# Design review: an antibody Fv against a DUF5640 protein

The starting design is an antibody Fv that rests on the strands and adjoining loops of a DUF5640 domain-containing protein from an unclassified Oribacterium. All structures and binding outcomes here are computed, not measured.

Target sequence: MEDLEGLWSIDEITSYRFKKNGTGALVLPEHSYSFTYTLEEDILEMDFEKEKLRDSTFKVSVVDGVMNLQCLDEFFENEFVLEKSED

Starting design: VH: EVQLQQSGPELVKPGASVKISCKASGYTLLFQVINWVKQSHGKNLEWIGLILPLVDFTRYNQKFKGKATLTVDKSSRTAYMELLSLTSEDSAVYYCARPFLLGKRSQVWGAGTTVTVSS VL: DIQMTQTTSSLSASLGDRVTISCRASQDINRKVHWYQQKPDGTVNLLIFYASRLTSGVPSRFSGSGSGTDYSLTISNLEQEDIATYFCQQFNKYHLTFGGGTKLEIK

In silico complex, binder last:
Amino acid sequence: MEDLEGLWSIDEITSYRFKKNGTGALVLPEHSYSFTYTLEEDILEMDFEKEKLRDSTFKVSVVDGVMNLQCLDEFFENEFVLEKSED
Amino acid sequence: EVQLQQSGPELVKPGASVKISCKASGYTLLFQVINWVKQSHGKNLEWIGLILPLVDFTRYNQKFKGKATLTVDKSSRTAYMELLSLTSEDSAVYYCARPFLLGKRSQVWGAGTTVTVSS
Amino acid sequence: DIQMTQTTSSLSASLGDRVTISCRASQDINRKVHWYQQKPDGTVNLLIFYASRLTSGVPSRFSGSGSGTDYSLTISNLEQEDIATYFCQQFNKYHLTFGGGTKLEIK
Repeated sequence: MEDLEGLWSIDEITSYRFKKNGTGALVLPEHSYSFTYTLEEDILEMDFEKEKLRDSTFKVSVVDGVMNLQCLDEFFENEFVLEKSED
Repeated sequence: EVQLQQSGPELVKPGASVKISCKASGYTLLFQVINWVKQSHGKNLEWIGLILPLVDFTRYNQKFKGKATLTVDKSSRTAYMELLSLTSEDSAVYYCARPFLLGKRSQVWGAGTTVTVSS
Repeated sequence: DIQMTQTTSSLSASLGDRVTISCRASQDINRKVHWYQQKPDGTVNLLIFYASRLTSGVPSRFSGSGSGTDYSLTISNLEQEDIATYFCQQFNKYHLTFGGGTKLEIK
């Protein structure tokens, strides 16, 4: 759990915040979408608070401030890399 | 290979609308933002807005509110921009682009769609 | 909005020359600037990201520098294929803005 805590950025616009208590948010300009998450070994499940938003399951790894997420629900290239940000 | 494939050139009359497509190939158009950019006279670049398909999140340049509408069809991995009430000022090349991805250290631009508004 | 200014709209130089293209932001952008090359056919390529980092596959004769409000792109040993228009673009805010471009011609 502890290695996910923080703010992690995909690109110049899009970040994911993870908190130790199993909550987080997709952070966008002037808006965010809350979710809860679980981590069992390297399997991350994210459940967004808004029901119409997609829930997602990922294979996760974290090395030296870089998070790799591989979405297990998609057919195409579904891996994306996040870098830890300073708040 | 990751690409953004844009629809072909449009010749349209003043007052009409046009809908430009931008289809992703080689990745799932879901987790990354798509930016739209206007280039006037082969030179001036202006940001129109962005859309994040995952949550249908949009932000617009104030200048283009009421002119441009951004949408995504997730099933076809295609982003769209509709331009309304066309005038000669809307004649330009329109690009879609995926922003620079920090972890992949890469960016993708479409080849552009030329819109010509003729009287 | 953050305004990006490229005061030189057009530049003529000889093969092998070293040129520098300047870009000034209306406020501190914390090195959050990209440099693009647009070829005459309209193709847009990212050259330099985050002020000074070279994109993979871009020749090392291209370099970027600057901080705060003042940024520059330097091209050494100009080659024929460097005929293009060069743009800076800030991403310190999500409302992206671009410099007016500098058209490079080889005499």

Residues are numbered sequentially along each chain, not by an antibody scheme, and those labelled heavy or light belong to the binder.

The heavy chain makes most of the interface. In CDR-H1, heavy Phe31 sits against target Phe58, Cys71 and Phe80. In CDR-H2, heavy Leu52, Val55 and Phe57 cover a largely nonpolar patch around target Leu26, Leu28 and Tyr33. Heavy Val33 and Leu50 share target Ile13, while heavy Leu102 in CDR-H3 makes a backbone hydrogen bond with target Ile10. Light His34 and Phe91 meet target Glu12, and light Tyr94 meets target Pro29.

## Round 1: light K93E

The predicted affinity conferred by light K93E trails that of the starting design. Neither lysine nor glutamate holds a contact with the target from this CDR-L3 position, so no direct interaction explains the cost of reversing the charge. Elsewhere, contacts shift both ways, including the loss of heavy Phe31's contact with target Cys71. Lysine stays.

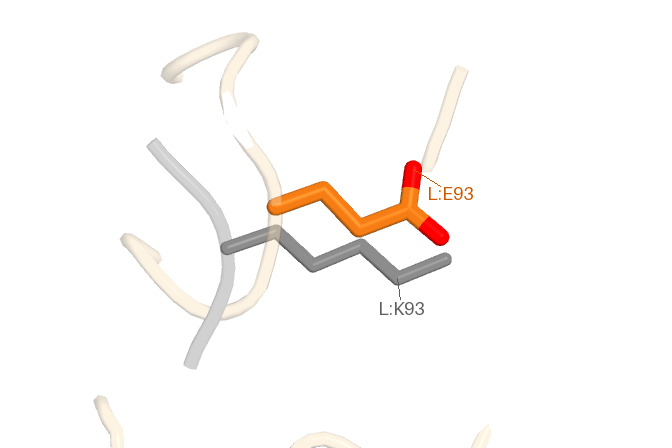
Light K93E is shown with the old side chain gray and the new one orange; target residues, blue in these close-ups, are too distant to appear here. In every panel, a dashed line is a polar contact in that particular model; the description keeps to bonds found in a majority of the models.

## Round 2: heavy L50T

Heavy L50T is predicted to be an affinity-reducing change. The CDR-H2 leucine lies against target Ile13, which threonine only grazes. A shorter, more polar side chain probably covers this hydrophobic loop residue less well, and leucine is retained.

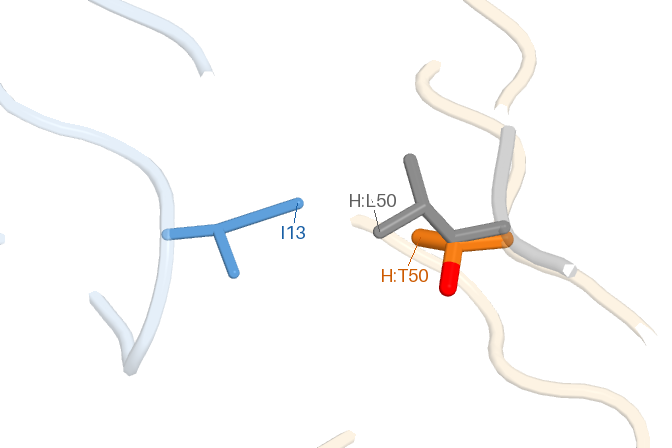
Heavy L50T is shown beside target Ile13.

## Round 3: heavy L29F

Relative to the starting design, heavy L29F strengthens the modelled association with the target. Neither side chain keeps a target contact, but their CDR-H1 neighbours change partners. The heavy Gly26 backbone gains a hydrogen bond to target Glu77, and heavy Thr28 leaves target Glu74 for Asn78 and Glu79. The larger ring may act indirectly, by reshaping the loop. L29F is carried forward.

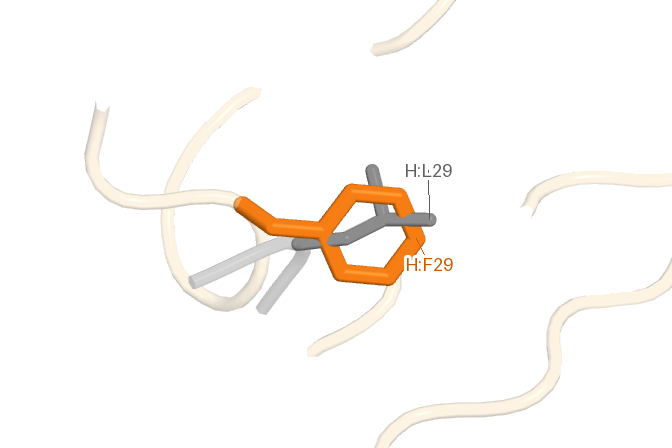
Heavy L29F is shown with no target residue near enough to draw.

## Round 4: heavy F57Y

Once heavy F57Y is introduced, the predicted interaction stays about as strong as in the best design so far. Phenylalanine contacts target Leu28, Pro29, His31 and Tyr33. Tyrosine gives up the last of these and adds a hydrogen bond to the target Pro29 backbone, while heavy Arg59 gains a salt bridge to target Glu30. The polar gains may only offset the lost packing, and phenylalanine stays.

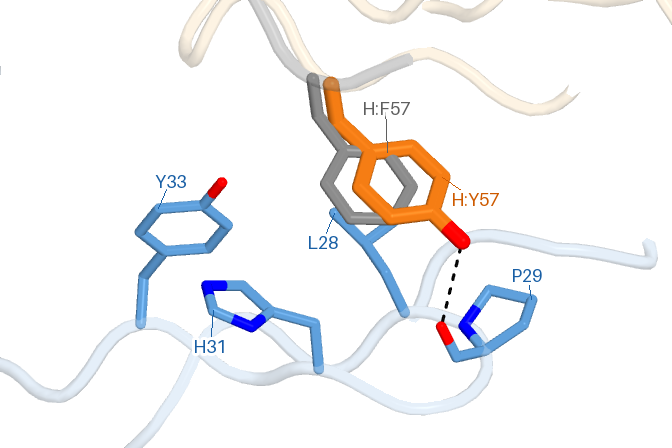
Heavy F57Y is shown with target Leu28, Pro29, His31 and Tyr33.

## Round 5: heavy Q32H and F100I

The computed affinity conferred by heavy Q32H with F100I exceeds that of the best design so far. In CDR-H1, glutamine only brushes target Ile10 and Phe80, whereas histidine settles against Phe80. In CDR-H3, isoleucine remains as marginal to target Ile10, Asp11 and Glu12 as phenylalanine. Contact between the histidine and the target's aromatic ring is a plausible benefit, but neither substitution is tested alone. Both are carried forward.

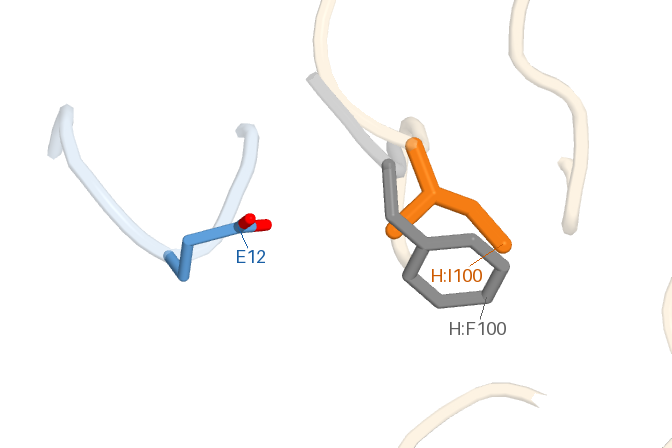
Heavy F100I is shown near target Glu12.

## Round 6: heavy T28N

Heavy T28N is expected to be an affinity-reducing change to the best design so far. Threonine rests against target Asn78, Glu79 and Phe80, while asparagine only skims that stretch. Heavy Arg77, in the framework, also loses a salt bridge to target Glu74. The longer, polar amide probably fits this close approach poorly, and it is not kept.

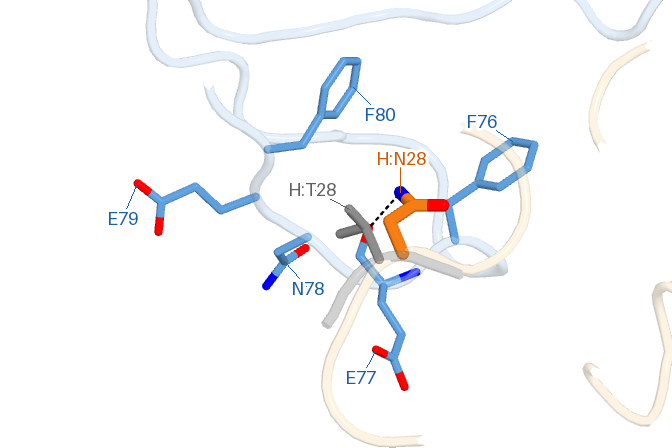
Heavy T28N is shown with target Phe76, Glu77, Asn78, Glu79 and Phe80.

## Round 7: heavy Y27F

Relative to the best design so far, heavy Y27F leaves the predicted association essentially unaltered. Either ring makes only glancing contact with target Glu77, which suggests that this CDR-H1 hydroxyl adds little at the interface. Tyrosine remains.

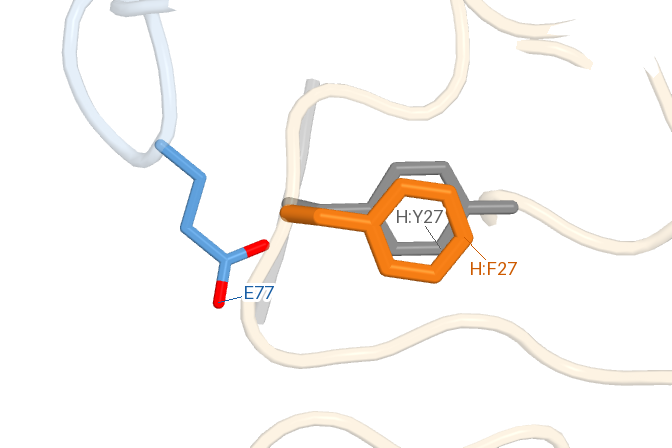
Heavy Y27F is shown beside target Glu77.

## Round 8: heavy T28A

Once heavy T28A enters the best design so far, the modelled interaction strengthens. Alanine keeps threonine's contacts with target Asn78 and Phe80 but drops Glu79, and heavy His32 gains contact with target Ile10. Taken with the asparagine result, this suggests that a small nonpolar side chain lets CDR-H1 sit closely without burying a polar group. T28A is carried forward.

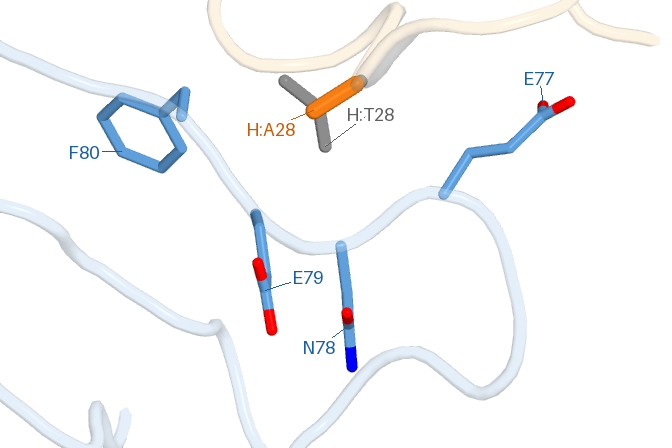
Heavy T28A is shown with target Glu77, Asn78, Glu79 and Phe80.

## Round 9: heavy F31W and I100L

The predicted affinity conferred by heavy F31W with I100L trails that of the best design so far. Tryptophan keeps target Phe58 and Phe80 but exchanges Cys71 for Tyr16. Leucine, like isoleucine, stays at the fringe of target Ile10, Asp11 and Glu12. The bulkier indole may sit less well in the hydrophobic site, though the pair's effects cannot be separated. Neither is kept.

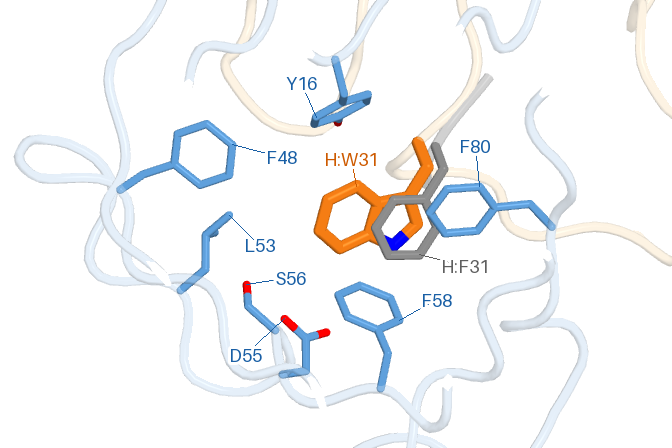
Heavy F31W is shown among target residues including Tyr16, Phe48, Phe58 and Phe80.

## Round 10: heavy L30F

Heavy L30F is computed to be a roughly affinity-neutral change to the best design so far. Leucine here only brushes target Arg54 and Glu74. Phenylalanine makes firmer contact with that arginine, but heavy His32 loses target Ile10, so gain and loss within CDR-H1 may cancel. Leucine stays.

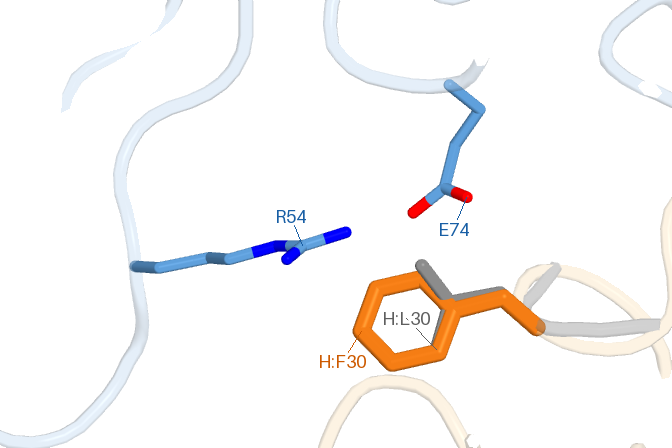
Heavy L30F is shown with target Arg54 and Glu74.

## Round 11: heavy F57Y

Relative to the best design so far, which has gained heavy Q32H, F100I and T28A since round 4, heavy F57Y weakens the predicted association. Tyrosine again bonds to the target Pro29 backbone and loses target Tyr33, but now it loses target His31 too. Target Glu30 gains a salt bridge with heavy Arg59 and parts from light Tyr94. The wider loss of packing may explain why the same substitution fares worse in this background. Phenylalanine is retained.

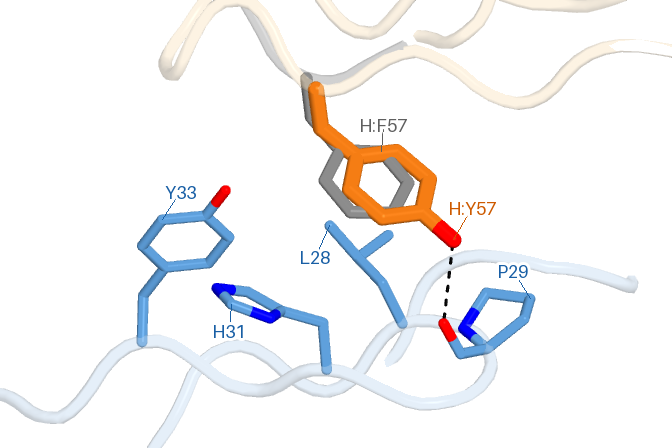
Heavy F57Y is shown against target Leu28, Pro29, His31 and Tyr33.

## Round 12: heavy L52F and G103A

Once heavy L52F and G103A are introduced, the predicted interaction persists at about the strength of the best design so far. Phenylalanine extends leucine's contact with target Leu28 to Thr14 and Leu26. Alanine in CDR-H3 engages target Val66 and Val81, where glycine scarcely reaches the surface. However, heavy Ala28, His32 and Val55 lose target Phe80, Ile10 and Leu26, respectively. The added bulk seems to redistribute packing without improving it, and neither substitution is adopted.

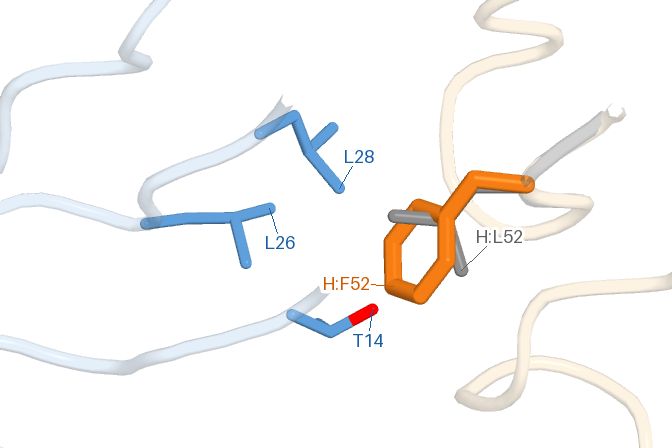
Heavy L52F is shown with target Thr14, Leu26 and Leu28.

## Round 13: heavy Y27H and N35Y

The modelled affinity conferred by heavy Y27H with N35Y trails that of the best design so far. Histidine remains peripheral, near target Glu77 and Asn78. Heavy Tyr35 hydrogen-bonds to target Glu12 and presses against target Ile13, which asparagine only grazes. Meanwhile, target Glu77 loses its bonds to heavy Gly26 and Arg77, and heavy His32 loses target Ile10. These losses may outweigh the gains, although neither substitution can be singled out. Both are dropped.

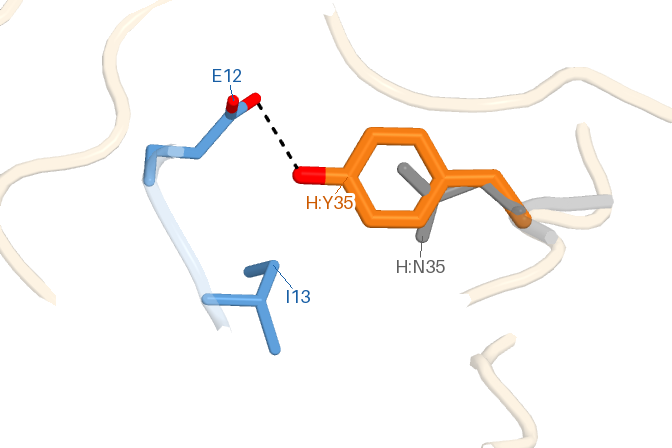
Heavy N35Y is shown with target Glu12 and Ile13.

## Round 14: heavy L50R and P99G

Heavy L50R with P99G is predicted to reduce affinity sharply from the best design so far. Arginine still contacts target Ile13, but brings a charge beside that hydrophobic residue. Glycine loosens proline's contact with target Asp11 and probably makes CDR-H3 more flexible. Farther away, heavy Gly26, Phe31 and Phe57 lose target Glu77, Cys71 and Tyr33, respectively. Either substitution or both could be responsible, and neither is kept.

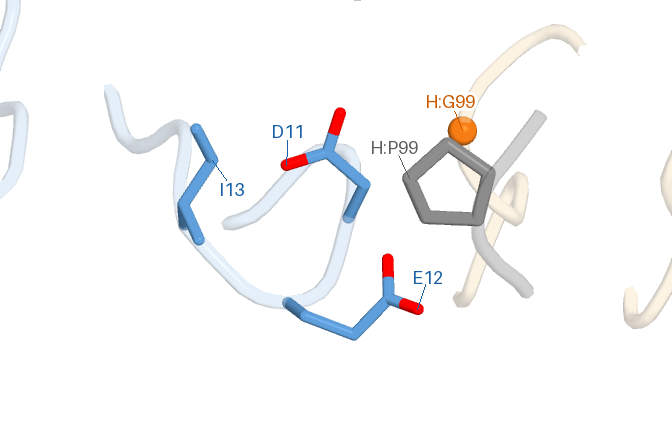
Heavy P99G is shown with target Asp11, Glu12 and Ile13.

## Round 15: heavy V33L and light Y94R

Relative to the best design so far, heavy V33L with light Y94R weakens the computed association. Leucine keeps target Ile13 and adds Asp11. In CDR-L3, arginine replaces tyrosine's packing against target Pro29 and Glu30 with a salt bridge to that glutamate. Heavy Gly26 and Ala28 lose their hold on target Glu77, Asn78 and Phe80, so the pair may gain local contacts at the expense of CDR-H1's seating. Both are set aside.

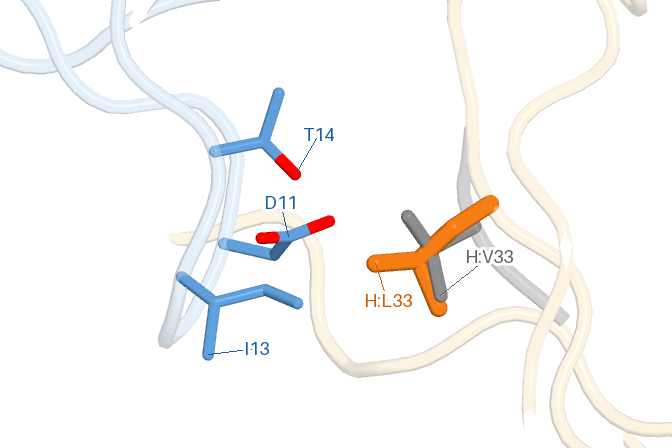
Heavy V33L is shown with target Asp11, Ile13 and Thr14.

## Round 16: heavy F31L

Once heavy F31L enters the best design so far, the predicted interaction weakens greatly. Leucine still reaches target Phe58 and Phe80, but trades Cys71 for Phe76. Heavy Ala28 also loses target Asn78 and Phe80, and heavy His32 loses target Ile10. The phenyl ring appears to fill this aromatic site and anchor the surrounding loop in a way that the smaller, branched leucine cannot. Phenylalanine stays.

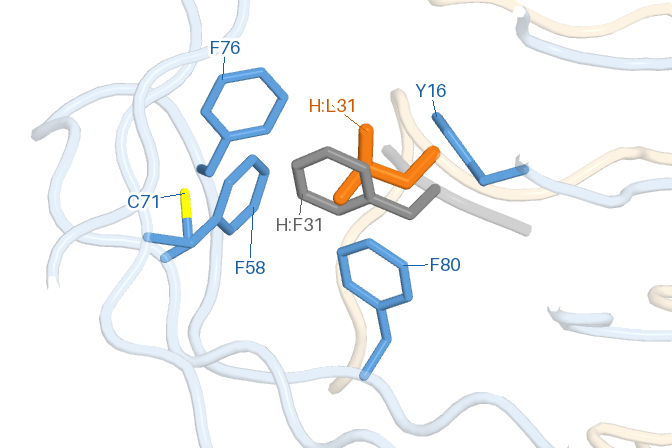
Heavy F31L is shown with target Tyr16, Phe58, Cys71, Phe76 and Phe80.

## Round 17: heavy K104R and light R53Y

The predicted affinity conferred by heavy K104R with light R53Y roughly equals that of the best design so far. The CDR-H3 lysine lies against target Val81, and the CDR-L2 arginine brushes target Glu83. Neither replacement keeps a lasting target contact, which suggests that these interactions contribute little. The pair is not adopted.

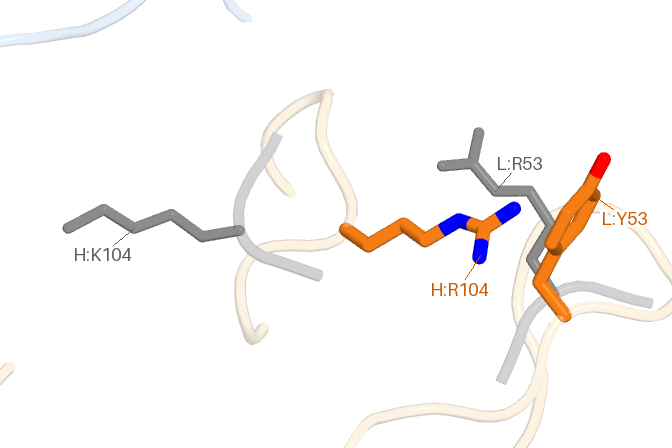
Heavy K104R and light R53Y are shown with the old binder laid onto the new pose and no target residue close enough to draw.

## The resulting design

The best design overall comes from round 8 and carries heavy T28A, L29F, Q32H and F100I. It is predicted to bind far better than the starting design, and its interface is modelled with confidence.

Final design: VH: EVQLQQSGPELVKPGASVKISCKASGYAFLFHVINWVKQSHGKNLEWIGLILPLVDFTRYNQKFKGKATLTVDKSSRTAYMELLSLTSEDSAVYYCARPILLGKRSQVWGAGTTVTVSS VL: DIQMTQTTSSLSASLGDRVTISCRASQDINRKVHWYQQKPDGTVNLLIFYASRLTSGVPSRFSGSGSGTDYSLTISNLEQEDIATYFCQQFNKYHLTFGGGTKLEIK

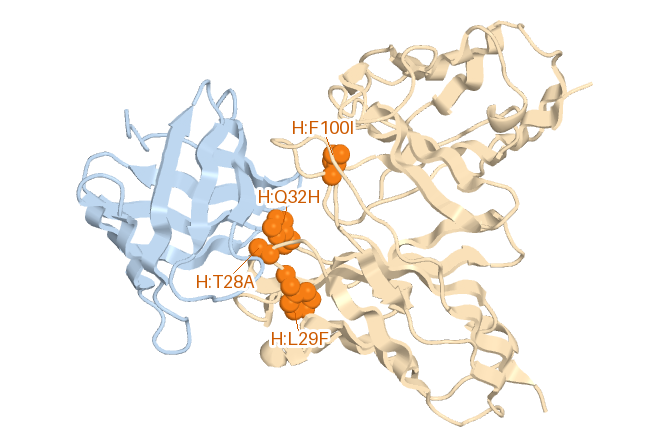
The whole final complex is shown with the target pale blue, the binder pale orange and the side chains that differ from the start as orange spheres.

## What this target wants from a binder

The predictions chiefly favor a CDR-H1 seated closely around target Phe80. Heavy position 31 does best with phenylalanine, against target Phe58, Cys71 and Phe80. Heavy position 28 prefers alanine to threonine, and threonine to asparagine. Phenylalanine at heavy position 29 helps without a steady contact of its own, and heavy His32 and Ile100 are favored as a pair.

Elsewhere, the favored design relies largely on nonpolar packing: heavy Val33 and Leu50 cover target Ile13, and heavy Leu52, Val55 and Phe57 cover the patch around target Leu28 and Tyr33. It also retains heavy Pro99 against target Asp11, light His34 and Phe91 at target Glu12, and light Tyr94 at target Pro29. The backbones of heavy Gly26 and Leu102 hydrogen-bond to target Glu77 and Ile10, respectively.

The predictions argue against leucine at heavy position 31 and threonine at heavy 50, as well as glutamate at light 93. Tyrosine at heavy 57 is neutral at best. Heavy F31W, N35Y, L50R and P99G and light Y94R also warrant caution, though each is seen only in an unfavorable pair. An extra hydrogen bond or salt bridge is no assurance of higher predicted affinity here, particularly when CDR-H1 loses contacts along with it.